# Designing an antibody Fv against a PilZ domain protein

The target is a PilZ domain-containing protein from Geobacteraceae.

Target (residues carry no prefix): MHGKKRSDQRFTLLSKGRMDINGAHYNCLVDNISTIGALIEVTASEQKHISVGETGILNTVLLSPVKFLCKVVRINLNQVGLQFVGN

Starting Fv (heavy chain H: and light chain L:, each numbered sequentially): VH: DVQLKQSGPGLVQPSQSLSITCTVSGFSLSDSSFHWVRQSPGKGLEWLGVIYENGNTKYNAAFISRLTISKDNSKSQVFFKMNSLQANDTGIYYCGRYDDDDDSYYWGQGTSVTVSS VL: DIQMTQTTSSLSASLGDRVTISCRASQDIGIFLNWYQQKPDGTVKLLIYYANKLQSGVPSRFSGSGSGTDYSLTISNLEQEDIATYFCQQYLKFPYTFGGGTKLEIK

A model of the two together, with the target as the first chain:
């Protein structure tokens, strides 16, 4: 099976953000974003306090300031994968 | 279906420690986080803490000085230990399993704990 | 801490009724709200997560609504097995906190 069409697009966004998890605040860099999730980077010292399954709010700027309700679904070194949750 | 079975003593002397084991059947611990909650006549339902799949723990600040949550993945067991129990720690203690993938959440049957002199 | 308030501590209704149980948060918690059912024997089950999503295996007569600070659990077509106490819980910030519960009885 050669080539497959993608149904969603990732938008590369090297922008500053803030991740709020259970009352803790983490400065982050948003590497990319789509309609269903984001990949962010945090420092190594911050990463050790973040766990898969935690829920929180990603604050960042696209065209304007936005908040994404999210769940941590992956952690790899300094990278944290987020799934957007919501109604 | 997830089965969470709790074991531990029902009667505890003041200032002694409470230990409860939550045994999981049907699922691996490596894809779940486990919360502990108690219910008491004076305070209702109180969240006590959580252990995540990677072993990280977070505790309610009111209990952090005397509470330890741990697990043994190979035995599918999660452990709850609380020190220095007093009469107002009397209540029902529950474990709960949250599945990271499907957002399911199941409670154990509860462990009734009475602290008496 | 975020306070969760269920002002109705007990509620009586007839079989087949539509029942609404309310829950209020002391601050905006978004969608980070669960509803639980505790049976008289002490068993507890999650009914609703993310404010309005139905847990697998829960009858569709249960539904959740609300956002921000005001939330509701609705039970349509009330059945005998729905005799229980219902609790809301926020999970936006530690410590996670619960409402005081609403005990539902069938007339």
């Amino acid at each position: 099976m050669h080539g497959k069409k993608r149904s969603d697009q990732r938008f590369t966004l090297l922008s500053k953000g803030r991740m709020d998890i259970n009352g803790a605040h983490y400065n982050c860099l948003v590497d990319n974003i789509s309609t269903i999730g984001a990949l962010i980077e945090v420092t190594a010292s911050e990463q050790k306090h973040i766990s898969v399954g935690e829920t929180g709010i990603l604050n960042t700027v696209l065209l304007s300031p936005v908040k994404f309700l999210c769940k941590v679904v992956r952690i790899n070194l300094n990278q944290v994968g987020l799934q957007f949750v919501g109604n | 279906d997830v089965q969470l079975k709790q074991s531990g003593p029902g009667l505890v002397q003041p200032s002694q420690s409470l230990s409860i084991t939550c045994t999981v059947s049907g699922f691996s611990l490596s894809d779940s986080s486990f919360h502990w909650v108690r219910q008491s006549p004076g305070k209702g339902l109180e969240w006590l803490g959580v252990i995540y799949e990677n072993g990280n723990t977070k505790y309610n600040a009111a209990f952090i000085s005397r509470l330890t949550i741990s697990k043994d993945n190979s035995k599918s067991q999660v452990f709850f230990k609380m020190n220095s129990l007093q009469a107002n720690d009397t209540g029902i203690y529950y474990c709960g399993r949250y599945d990271d993938d499907d957002d399911s959440y199941y409670w154990g049957q509860g462990t009734s704990v009475t602290v008496s002199s | 801490d975020i306070q969760m308030t269920q002002t109705t501590s007990s509620l009586s209704a007839s079989l087949g009724d539509r029942v609404t149980i309310s829950c209020r948060a002391s601050q905006d918690i978004g969608i980070f709200l669960n509803w639980y059912q505790q049976k008289p024997d002490g068993t507890v089950k999650l009914l609703i997560y993310y404010a309005n999503k139905l847990q697998s295996g829960v009858p569709s007569r249960f539904s959740g609504s609300g956002s921000g600070t005001d939330y509701s659990l609705t039970i349509s077509n009330l059945e005998q097995e729905d005799i229980a106490t219902y609790f809301c819980q926020q999970y936006l910030k530690f410590p996670y906190t619960f409402g005081g519960g609403t005990k539902l009885e069938i007339k």

Every structure and every effect on binding here is computed rather than measured.

## Trial 1

L:Tyr91Phe with L:Phe94Asn leaves a much weaker predicted binder than the starting design, our first running best. Both sit in CDR-L3, where L:Tyr91 only grazes Asn22 and Thr55, while L:Phe94 lies against Asn22 and shares a backbone hydrogen bond with it. The variant has no reliable pose, so I can't tell which swap matters.

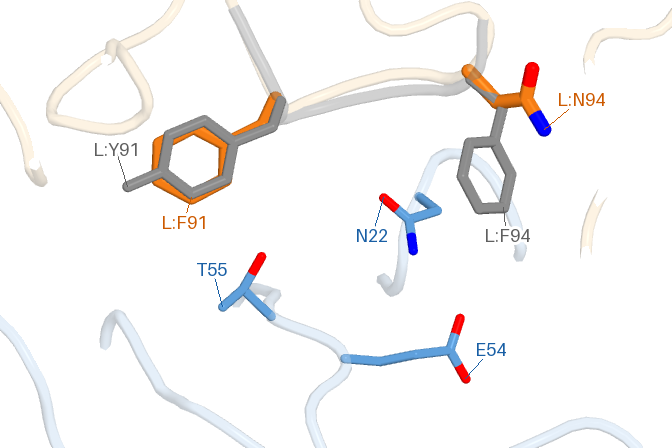
L:Tyr91Phe and L:Phe94Asn laid onto the earlier pose near Asn22, Glu54 and Thr55, with old side chains gray, new ones orange and target residues blue. In every panel, a dashed line is a polar contact in that particular model; a bond that most other predictions lack is treated as absent in the text.

## Trial 2

H:Tyr52Asn with H:Tyr98Trp is expected to lower affinity sharply. H:Tyr52, in CDR-H2, rests on Ser51 and Glu54, and H:Tyr98, in CDR-H3, brushes Gly53 and Lys71. No convincing complex forms. Asparagine may cover too little surface, or tryptophan may need too much room.

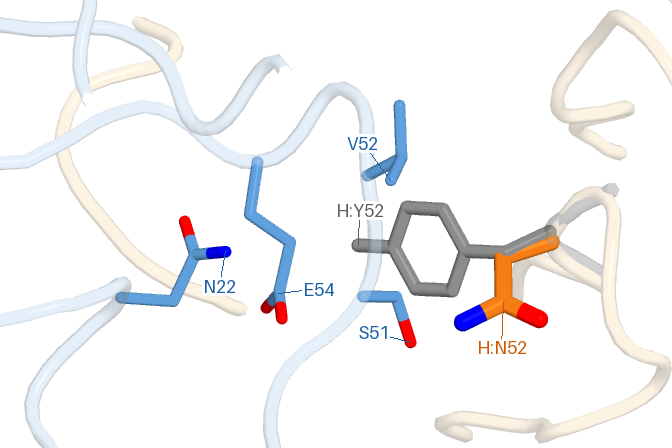
H:Tyr52Asn laid onto the earlier pose beside Ser51, Val52 and Glu54.

## Trial 3

The variant carrying L:Lys53Tyr and L:Leu92Ile shows a large loss of predicted affinity. L:Lys53, in CDR-L2, has no lasting target contact, while L:Leu92 leans on Ile57. The pose becomes uncertain, and the contacts don't explain why such modest changes cost so much.

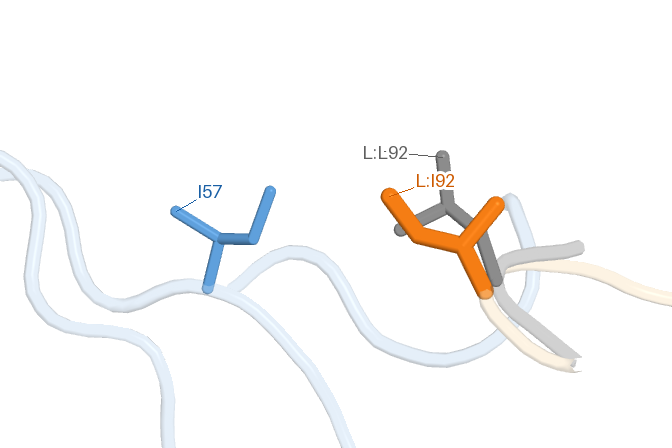
L:Leu92Ile laid onto the earlier pose next to Ile57.

## Trial 4

H:Glu53Leu with L:Tyr91Gln probably makes a worse binder. In CDR-H2, leucine meets Val52 just as glutamate did, and the glutamine skims Asn22 and Thr55 just as tyrosine did. These unchanged contacts offer no explanation.

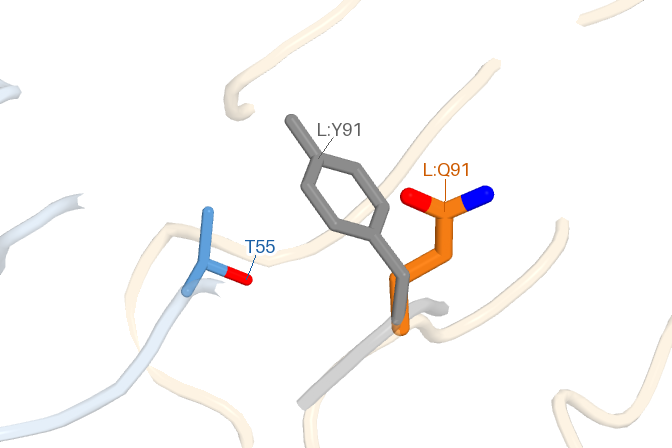
L:Tyr91Gln beside Thr55.

## Trial 5

H:Asn56Ile with L:Tyr91Trp leaves a far weaker predicted binder, with no settled pose. H:Asn56, in CDR-H2, hydrogen-bonds to Ser51 and the Lys48 backbone, which an isoleucine side chain cannot do. That is a plausible cause, though the bulkier ring at L:91 could also contribute.

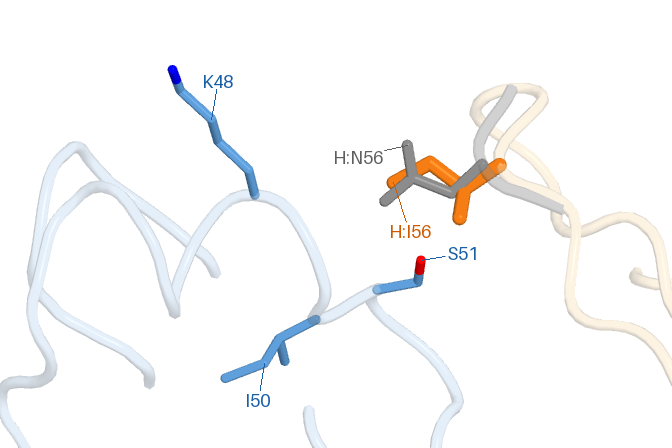
H:Asn56Ile near Lys48, Ile50 and Ser51.

## Trial 6

H:Asn54Leu with L:Tyr50Arg is expected to cut affinity severely. H:Asn54 only just reaches Ile50 and Ser51, whereas L:Tyr50, in CDR-L2, covers Val85. The variant can't be placed with confidence, but I suspect a positive charge is a poor substitute for a ring on that nonpolar spot.

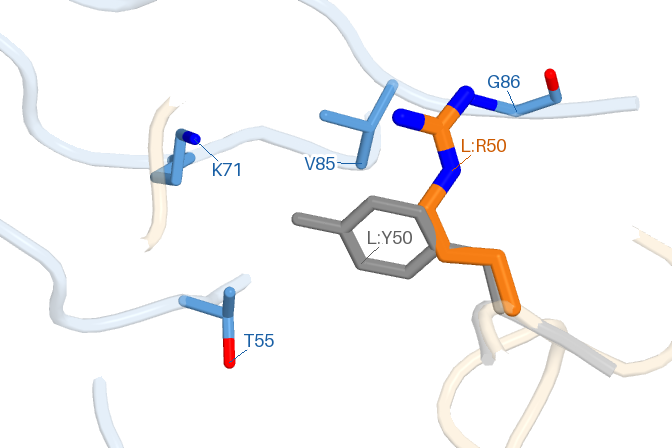
L:Tyr50Arg laid onto the earlier pose among Thr55, Lys71, Val85 and Gly86.

## Trial 7

Combining L:Leu92Asn and L:Lys93His gives a predicted loss of affinity. The original residues touch Ile57 and the Asn22–Gly23 loop, respectively. The variant docks differently, with L:Asn92 hydrogen-bonding to Ala44, Ser45 and Asn78, and L:His93 against Ala44. These new bonds apparently don't repay leaving the original site.

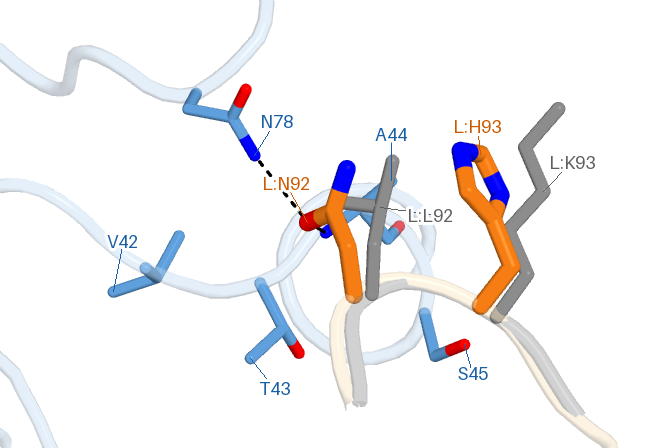
L:Leu92Asn and L:Lys93His near Ala44, Ser45 and Asn78, with the old binder laid onto the new pose.

## Trial 8

H:Ser33Asn with L:Phe94Leu probably makes a better binder, and becomes the running best. In CDR-H1, serine made no steady contact, but the longer asparagine hydrogen-bonds to the Val52 backbone. L:Leu94 keeps both the packing and the backbone bond with Asn22. Elsewhere, H:Lys58 gains a salt bridge to Glu54, and L:Tyr91 settles against Thr55 with a backbone hydrogen bond. The added polar contacts likely help, though I can't divide credit between the swaps.

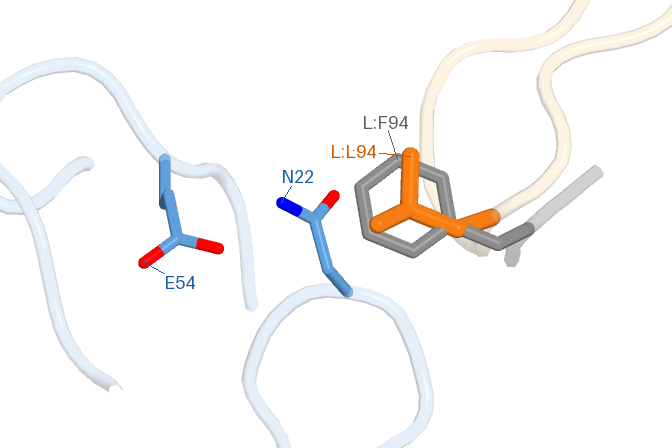
L:Phe94Leu beside Asn22 and Glu54.

## Trial 9

L:Gly30Trp with L:Tyr91Phe leaves a stronger predicted binder, and both carry forward into the new running best. In CDR-L1, glycine scarcely reached Leu69, while tryptophan spreads across Ile57, Lys67 and Leu69. L:Phe91 stays against Thr55 without the backbone bond. L:Tyr50 picks up Thr55, while L:Phe32 lets go of Val85 and L:Leu92 of Ile57. Burying that largely nonpolar strand surface seems the likeliest benefit, although neither swap is tested alone.

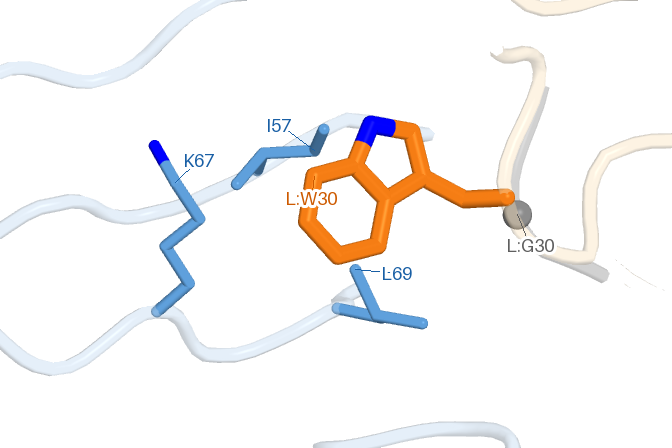
L:Gly30Trp with Ile57, Lys67 and Leu69.

## Trial 10

H:Asp100Tyr with L:Leu94Asn is expected to leave affinity about the same, so the running best stands. In CDR-H3, tyrosine keeps aspartate's backbone bond to Lys71 and adds packing on Val52 and Gly53. L:Asn94 trades packing on Asn22 for a backbone hydrogen bond, and L:Phe91 gains one to Thr55. However, H:Glu53 loses Val52, H:Asn56 loses Lys48 and L:Lys93 loses Gly23, so gains and losses may cancel. Both light-chain residues from trial 1 are tolerated here, suggesting that context matters.

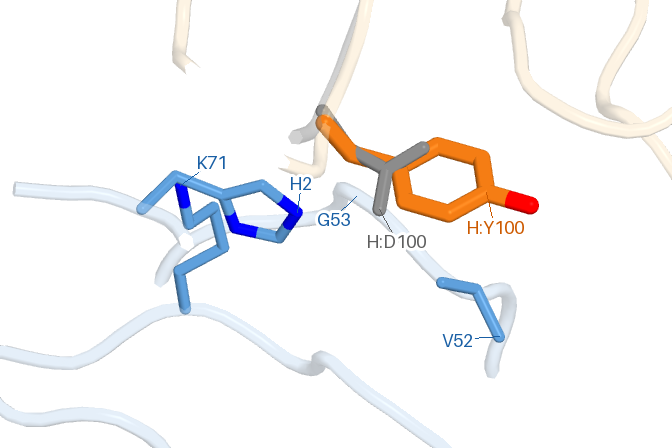
H:Asp100Tyr among His2, Val52, Gly53 and Lys71.

## Trial 11

The variant with H:Asn33Asp and H:Tyr52Glu suffers a large predicted loss and has no dependable pose. Aspartate lacks the amide donor that H:Asn33 offers the Val52 backbone. Glutamate replaces a ring that lies on Ser51 and Glu54 and now also hydrogen-bonds to Glu54. Two new acids near that carboxylate may well be repelled.

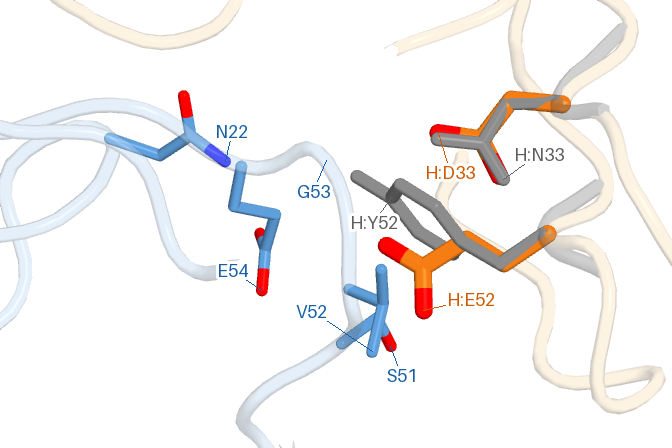
H:Asn33Asp and H:Tyr52Glu laid onto the earlier pose near Ser51, Val52, Gly53 and Glu54.

## Trial 12

L:Phe32Leu with L:Tyr50Arg probably makes a much worse binder. L:Phe32 spans Thr55, Gly56, Ile57 and Leu69, but leucine reaches only Thr55 and Leu69. Arginine keeps Val85, loses Thr55 and brings its charge close to Lys71. L:Trp30 also slips off Leu69, and L:Ile31 off Val85. I infer thinner packing plus charge repulsion, and the latter would also fit trial 6.

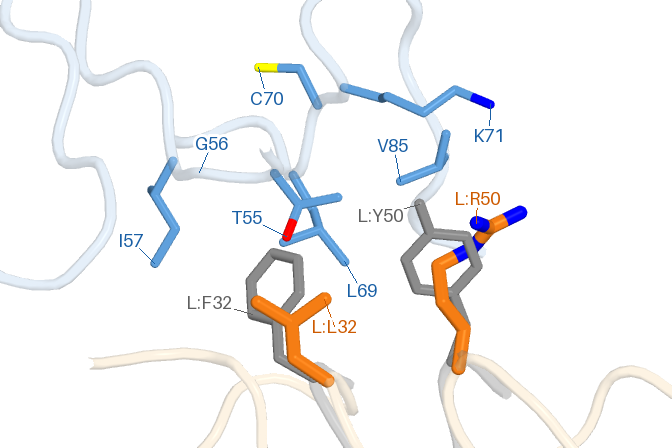
L:Phe32Leu and L:Tyr50Arg with Thr55, Gly56, Ile57, Leu69, Lys71 and Val85.

## Trial 13

L:Leu92Glu with L:Tyr96Glu leaves a far weaker predicted binder that finds no clear pose. L:Leu92 by now only brushes Asn22, Gly23 and Ile57, but L:Tyr96, also in CDR-L3, both presses on Asn22 and hydrogen-bonds to it. Losing that ring, or partly burying two charges, could account for the drop.

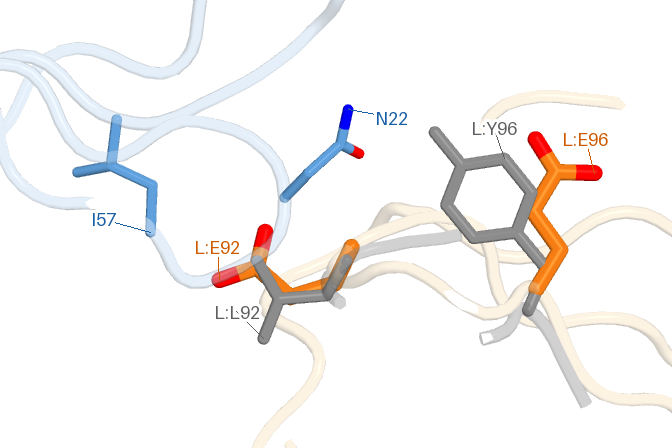
L:Leu92Glu and L:Tyr96Glu laid onto the earlier pose near Asn22 and Ile57.

## Trial 14

H:Tyr52Leu with L:Phe32Met is expected to weaken binding greatly, and the pose is again unresolved. The swaps remove one ring from Ser51 and Glu54, along with its hydrogen bond, and another from the Thr55–Ile57 strand and Leu69. Both replacements are hydrophobic, so shape may matter as much as greasiness.

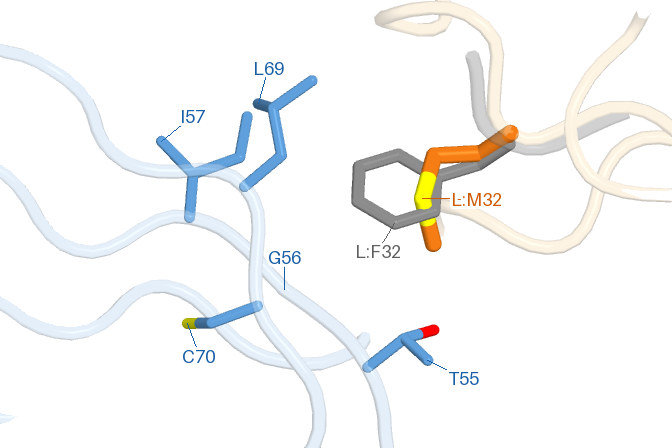
L:Phe32Met laid onto the earlier pose by Thr55, Gly56, Ile57 and Leu69.

## Trial 15

Pairing H:Asp100Tyr with L:Trp30Tyr brings a predicted affinity gain and a new running best. H:Tyr100 again adds Val52 and Gly53 to the backbone bond with Lys71, while H:Glu53 gives up Val52. L:Tyr30 covers Ile57, Lys67 and Leu69 as tryptophan did. Unlike in trial 10, L:Leu94 stays and the Lys48 and Gly23 contacts survive. That may let the added packing pay off, though L:Tyr30 could equally contribute.

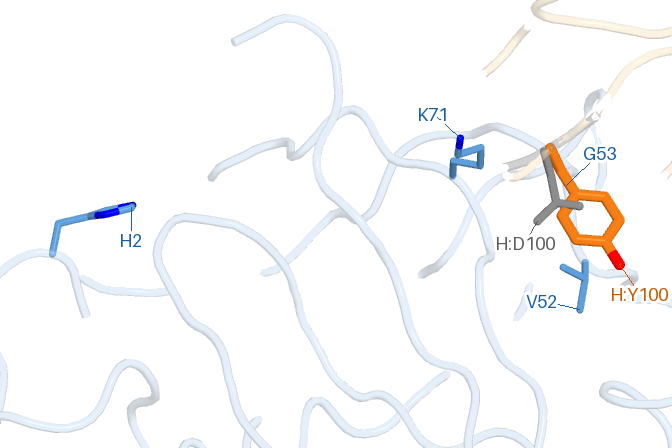
H:Asp100Tyr with His2, Val52, Gly53 and Lys71.

## Trial 16

H:Asn33Phe with L:Tyr96Phe probably makes a far worse binder. H:Phe33 touches Gly53 in place of the hydrogen bond to Val52, and H:Tyr98 loses Gly53. L:Phe96 still lies against Asn22 but has no hydroxyl to bond with it. L:Leu94 regains a backbone bond to Asn22, which apparently can't offset two lost side-chain hydrogen bonds.

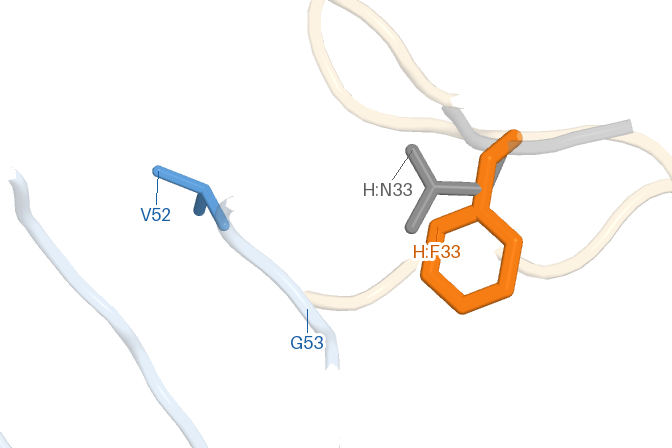
H:Asn33Phe beside Val52 and Gly53.

## What the target wants

The best design overall comes from trial 15 and carries H:Ser33Asn, H:Asp100Tyr, L:Gly30Tyr, L:Tyr91Phe and L:Phe94Leu. Its interface is confidently modelled, and it is predicted to bind far better than the start.

Final Fv: VH: DVQLKQSGPGLVQPSQSLSITCTVSGFSLSDSNFHWVRQSPGKGLEWLGVIYENGNTKYNAAFISRLTISKDNSKSQVFFKMNSLQANDTGIYYCGRYDYDDDSYYWGQGTSVTVSS VL: DIQMTQTTSSLSASLGDRVTISCRASQDIYIFLNWYQQKPDGTVKLLIYYANKLQSGVPSRFSGSGSGTDYSLTISNLEQEDIATYFCQQFLKLPYTFGGGTKLEIK

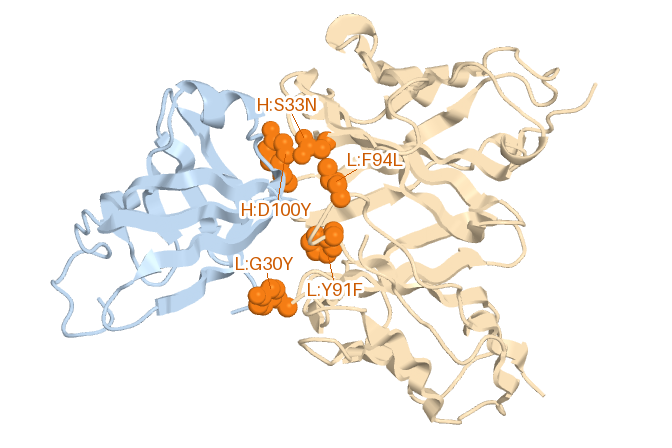
The final complex, with the target pale blue, the binder pale orange and side chains that differ from the start as orange spheres.

Because the swaps come in pairs, preferences at single positions are inferences. On the strand surface around Thr55, Ile57 and Leu69, and on nearby Val85, the predictions favor broad nonpolar cover: tyrosine or tryptophan at L:30, phenylalanine at L:32 and tyrosine at L:50, supported by L:Ile31, L:Phe91 and L:Leu92.

Along Lys48 to Glu54, they favor hydrogen-bonding asparagines at H:33 and H:56, with tyrosines packing at H:52, H:98 and H:100. Complementary charges are retained, H:Lys58 with Glu54 and H:Asp103 with Lys71. At Asn22, they favor the ring and hydroxyl of L:Tyr96, with L:Leu94 alongside.

The changes to avoid, on these predictions, are acids near Glu54, arginine near Lys71, non-aromatic residues at H:52 or L:32, and nonpolar replacements for the hydrogen-bonding side chains at H:33, H:56 and L:96.